# A nanobody against a Flavobacteriales immunity protein

A helical phenylalanine, next to a glycine-rich loop, marks one side of this site on an Immunity protein 35 domain-containing protein from Flavobacteriales. The binder was a nanobody (VHH), numbered sequentially along its chain. All structures and changes in binding described here were predicted, and none was measured.

Target sequence: MLTDKEMLQIAERYLKKIGEGSIEAMIYSDDTIKKPYGNIYFFNSKKFILTGEFKYELGGNAPFLVEK

Starting nanobody: QVQLVESGGGSVQAGGSLRLSCAASGYLPNIRALGWFRQAPGKEREGVAALYTGDGSTYYADSVKGRFTVSLDNAKNTVYLQMNSLKPEDTALYYCAAARVFWPGYILPEIFKYWGQGTQVTVSA

Predicted starting complex, target first:
Amino acid sequence: MLTDKEMLQIAERYLKKIGEGSIEAMIYSDDTIKKPYGNIYFFNSKKFILTGEFKYELGGNAPFLVEK
Amino acid sequence: QVQLVESGGGSVQAGGSLRLSCAASGYLPNIRALGWFRQAPGKEREGVAALYTGDGSTYYADSVKGRFTVSLDNAKNTVYLQMNSLKPEDTALYYCAAARVFWPGYILPEIFKYWGQGTQVTVSA
């Protein structure tokens, strides 16, 4: 079973891969939901998280699960 | 940093209506969702309604859909819950809540980081 640290590393690699060449994504680290079966990660573009400007807000950015 | 103050609770007979208000203040630019939760004695806190601040989309628990309406007045930073056709099972302490993230279709307490003190709604038969 994966640790919180290992699951976060997988989540970060996933975001880097899907943002490759266009969008830098960032996890809302304080908003991760922990479940017995894994962790659910929320994210958006780094620019949106840092500026709050709606033009940087991602669409289709549903949170995702990393299983233990 | 974010303060939420509910008002508008009270007692009504079944079939009646109430409008709850939640005045939000403090650092609001990071808030993506505003929502209403309720908790009856002996029960877990449950999501009632939520509004996404980006596009104004609204979401409701099945138990209140068609009877309750959530709305936002951006000029006043106030979110409302219009409650119509009230039933005794709607009796609960109602909380306004705010979140930095939003999961469409999910009104879960663990997503919401900021909470008001609650306002009581009592619906008598």

Initially, the binder's R32 in CDR1 lay against target F48 and F54, and its Y52 in CDR2 hydrogen-bonded to target E57. In CDR3, V101, W103 and I111 covered a hydrophobic patch around target F42, while R100 and E110 formed salt bridges.

## The acidic residues and the helical phenylalanines

The first design, Y52→R, left predicted binding about unchanged. The tyrosine's hydrogen bond to target E57 disappeared, and arginine found no stable partner despite its complementary charge. CDR3 traded some contacts for others, and the mutation was not kept.

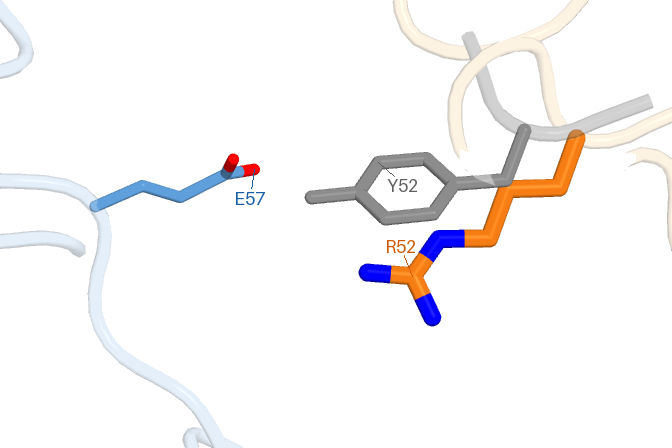
Binder Y52→R beside target E57, with the old side chain gray, the new one orange and target residues blue. Only one of the repeated predictions is pictured each time, with dashes for its possible hydrogen bonds; the text goes by what most predictions agree on, which may be fewer bonds.

Combining G54→R with R100→Q had a strongly negative predicted effect. Binder G54 had only grazed target F54, whereas R100 had formed salt bridges with target D30 and D31. Neutral glutamine cannot replace those, but the variant could not be placed reliably, so the cause remained uncertain.

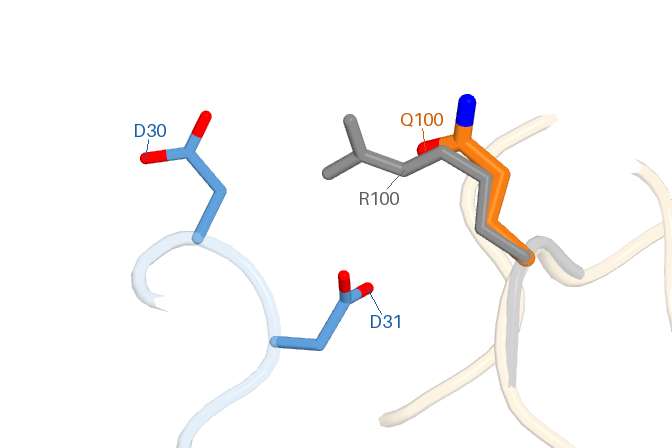
Binder R100→Q near target D30 and D31, with the variant laid onto the earlier pose.

With R32→V and Y106→K, predicted binding was improved. Valine kept the contacts with target F48 and F54, and a small nonpolar group may suit those rings better than a long charged one. Binder position 106, in CDR3, had no lasting contact before or after. The two contributions could not be separated, and both mutations were carried forward.

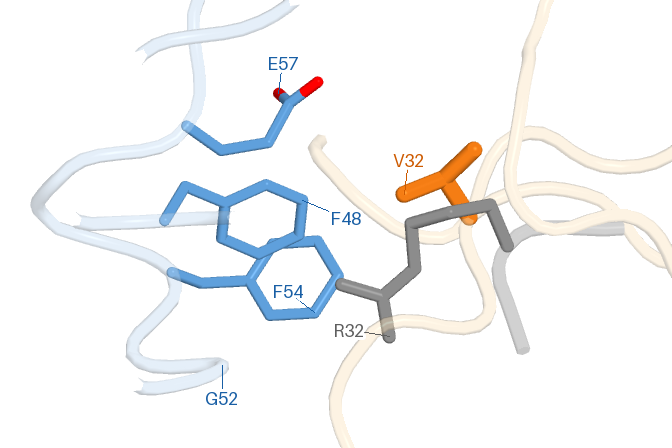
Binder R32→V with target F48, G52, F54 and E57.

## The patch under CDR3

R100→H together with V101→I was computed to be highly unfavorable against the best design so far. Binder R100 had paired with target D31, and V101 had nestled against target Y28, D31 and F42. Histidine is mostly uncharged and isoleucine needs more room, though without a trustworthy pose neither explanation could be checked.

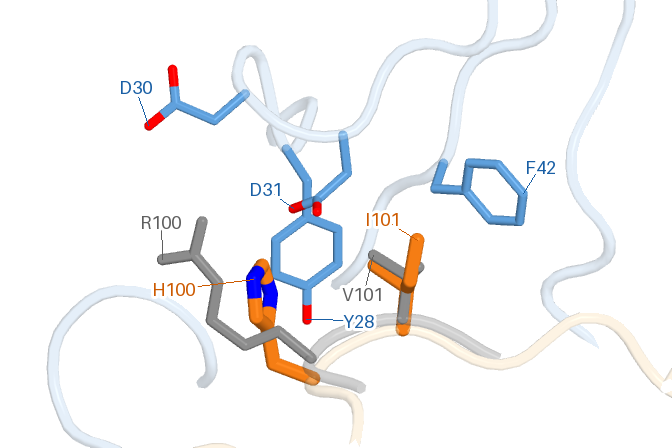
Binder V101→I and R100→H with target Y28, D30, D31 and F42.

The pair V101→K and E110→F also reduced predicted binding sharply, leaving no dependable pose. It put a charge where valine had met two aromatic rings, and removed the glutamate that had touched target I33 and formed a salt bridge with target K35. Either change might have been costly.

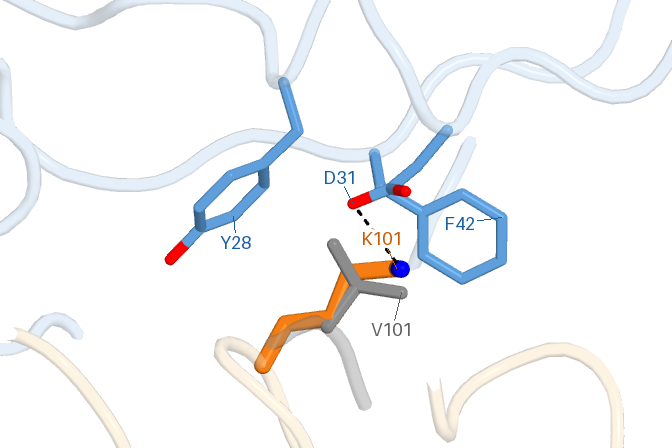
Binder V101→K with target Y28, D31 and F42.

## Around target F54 and the glycine-rich loop

For T53→R in CDR2, the predicted effect was positive. Threonine had hardly reached target F54, whereas the longer arginine lay against it, probably benefiting from the extra contact with the ring. Binder N30 also gained a hydrogen bond to the backbone of target F48. This became the best design so far.

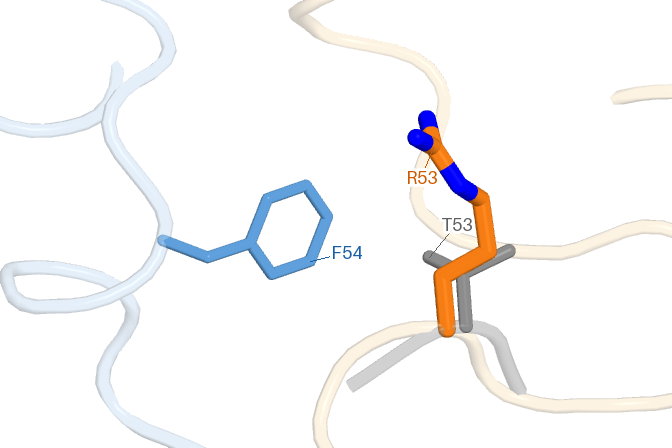
Binder T53→R beside target F54.

A design with V32→I, V101→Y and W103→T was computed to be very unfavorable. It enlarged both valines, one facing target F48 and F54 and the other facing target F42, and removed the broad ring covering target I40, F42 and P63. Crowding and lost hydrophobic contact were both plausible, but the binder's position was unresolved.

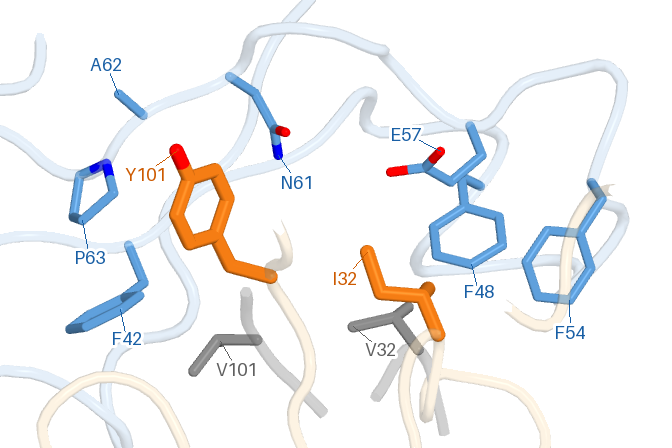
Binder V101→Y and V32→I with target F42, F48, F54, E57 and N61 to P63.

When Y52→R was tried on the best design so far, predicted binding was essentially unchanged. Tyrosine had hydrogen-bonded to target E57 and touched G59. Arginine formed a salt bridge with E57 and hydrogen bonds to target N61 and the L58 backbone. Losses elsewhere, including the contact of binder V32 with target F54, may have offset these gains, and tyrosine was retained.

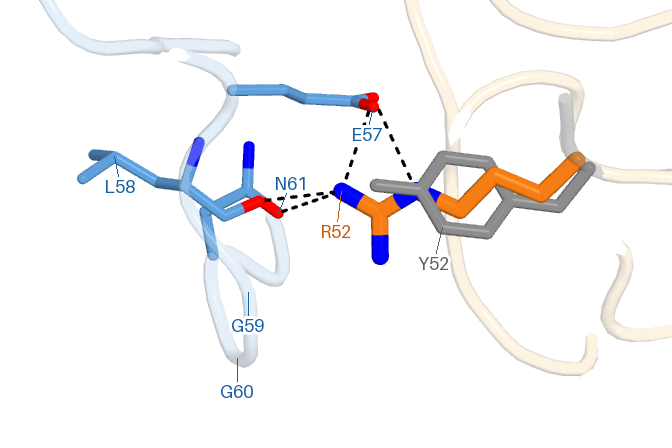
Binder Y52→R with the target loop from E57 to N61.

G54→F with W103→Y had a large negative predicted effect. The new phenylalanine settled against target E57, L58 and G59, which glycine had scarcely reached, and Y103 kept the tryptophan's partners. However, binder Y52 lost its hold on target E57, and V32 left target F54. The added ring may have disturbed its neighbors, or the smaller ring at 103 may have fitted less well.

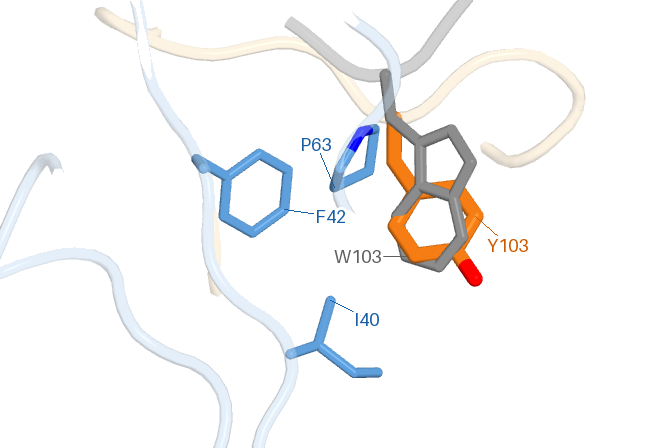
Binder W103→Y with target I40, F42 and P63.

## The margins of the interface

Predicted binding fell steeply with I31→R, V32→I and F102→A. Binder I31 had brushed target F54, V32 had met both helical phenylalanines, and F102 had skimmed target F42, N61 and P63. No credible pose emerged. The lightly contacting residues may have helped shape CDR1 and CDR3.

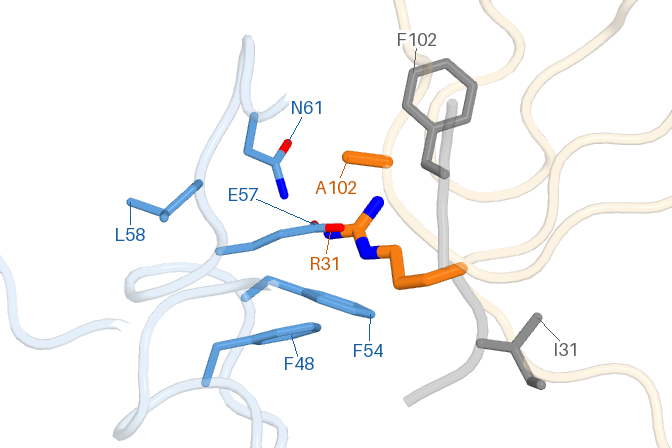
Binder I31→R and F102→A with target F48, F54, E57, L58 and N61.

The combination of P29→L, F102→D and W103→Y was likewise computed to be strongly unfavorable, with no reliable placement. Binder P29 had rested on target G52, and proline may also have stiffened CDR1. The other two mutations brought a negative charge and a smaller ring to the hydrophobic patch, which might have suited it poorly.

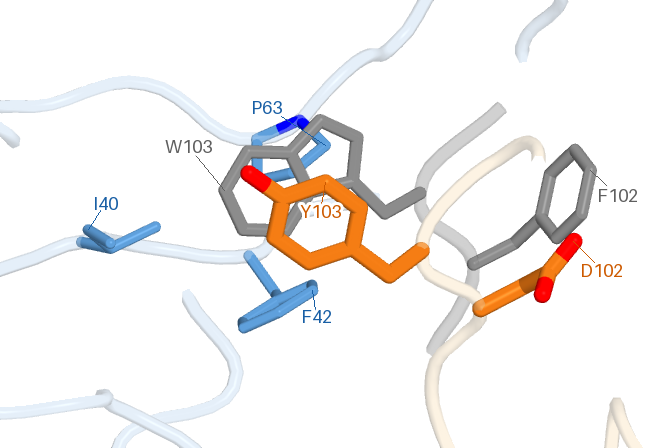
Binder W103→Y and F102→D with target I40, F42 and P63.

For I31→V, R53→Y and F102→L, the predicted effect was very negative. Binder V31 still brushed target F54, Y53 lay against it as arginine had, and L102 kept only a faint touch on target F42. Binder V32, Y52 and P104 lost contacts with target F54, G59 and G60, respectively. These modest shifts did not clearly explain so large a drop.

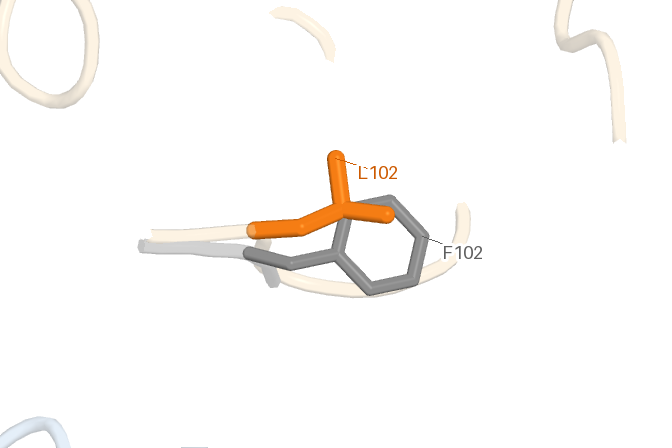
Binder F102→L, with no target residue close enough to be drawn.

## CDR1 and CDR2 along the helix and loop

With V32→A, Y52→R and G54→F, predicted binding was greatly improved. Alanine gave up valine's contacts with target F48 and F54, and binder P29 took up both rings. R52 exchanged the tyrosine's bond to target E57 for hydrogen bonds to target N61 and the G59 backbone, while binder R53 gained a salt bridge with E57. The new phenylalanine covered target E57, L58 and G59.

Y52→R alone had been neutral and G54→F had appeared in an unfavorable pair, so the gain may have depended on the residues fitting together. All three mutations were carried forward.

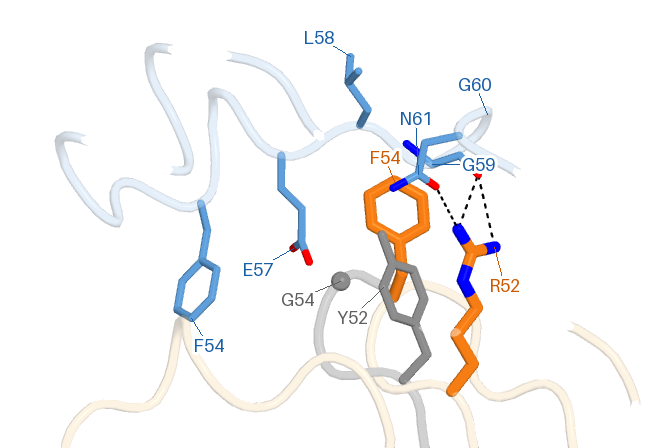
Binder Y52→R and G54→F with target F54 and E57 to N61.

Y27→W in CDR1 was computed to be unfavorable. The tyrosine's faint contact with target T51 and G52 vanished, and binder P29 lost target F48. The bulkier ring may have shifted the loop.

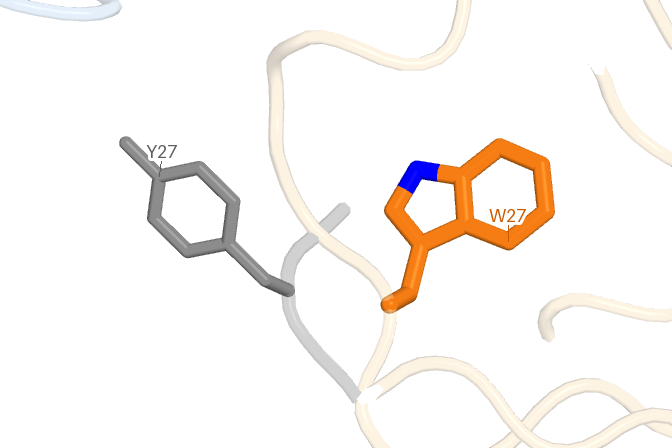
Binder Y27→W, with the old binder laid onto the new pose and no target residue close enough to be drawn.

Together, R52→N, R53→L and F54→K reduced predicted binding heavily. Neither asparagine nor leucine held a stable contact, so the arginines' hydrogen bonds and salt bridge were gone. Lysine touched target E57 and hydrogen-bonded to the target L58 backbone, which apparently could not compensate.

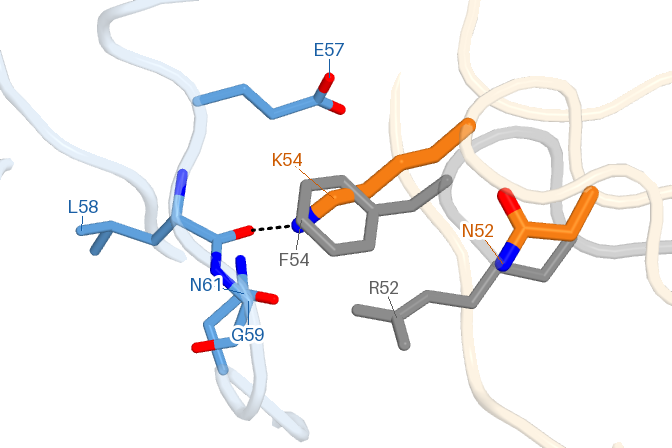
Binder F54→K and R52→N with target E57, L58, G59 and N61.

Y27→W, L28→M and R53→Y had a strongly negative predicted effect. Binder positions 27 and 28 lost their light contacts, and P29 came away from target F48, G52 and F54. Y53 still met target F54 but could not form the salt bridge with E57, which may have added to the cost already seen for Y27→W.

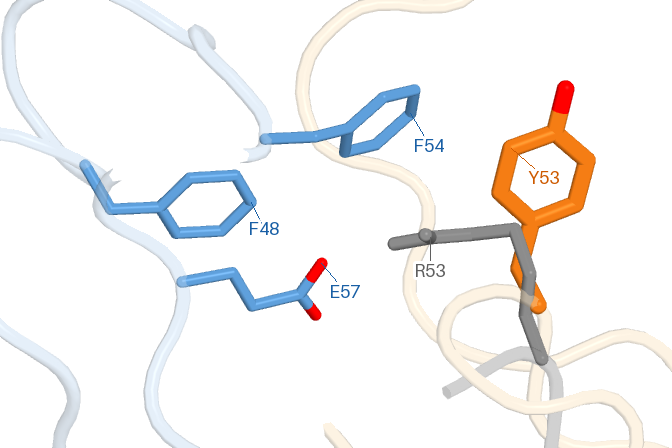
Binder R53→Y with target F48, F54 and E57.

## The interface as a whole

The best design overall carried R32→A, Y52→R, T53→R, G54→F and Y106→K. Its predicted binding was far better than that of the starting nanobody, and its interface was modelled with confidence.

Final nanobody: QVQLVESGGGSVQAGGSLRLSCAASGYLPNIAALGWFRQAPGKEREGVAALRRFDGSTYYADSVKGRFTVSLDNAKNTVYLQMNSLKPEDTALYYCAAARVFWPGKILPEIFKYWGQGTQVTVSA

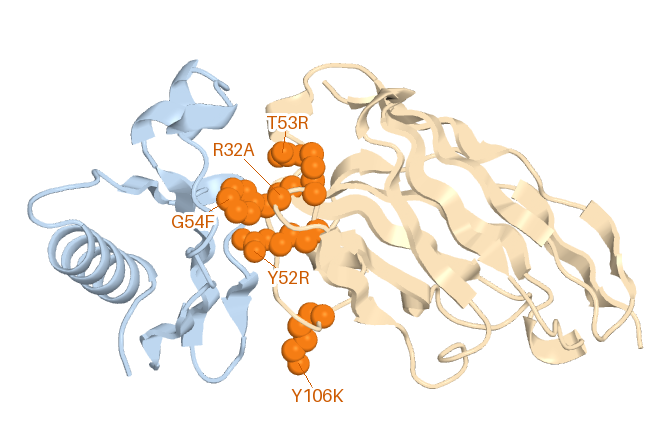
The final complex, with the target pale blue, the binder pale orange and side chains that differ from the start as orange spheres.

The predictions favored a CDR2 with long cationic side chains next to an aromatic one: R52 bonding to target G59 and N61, R53 reaching target F54 and E57, and binder F54 covering the target loop. In CDR1, they favored a small residue at 32, with P29 against the helical phenylalanines and tyrosine rather than tryptophan at 27.

In CDR3, they favored keeping compact V101 and broad W103 on the hydrophobic patch, with F102 between them, positive R100 opposite target D31 and negative E110 opposite target K35. Designs that removed those charges, added charge to the patch or resized its hydrophobic partners all had much weaker predicted binding. Each carried several mutations, so that evidence supported the arrangement more firmly than any single position.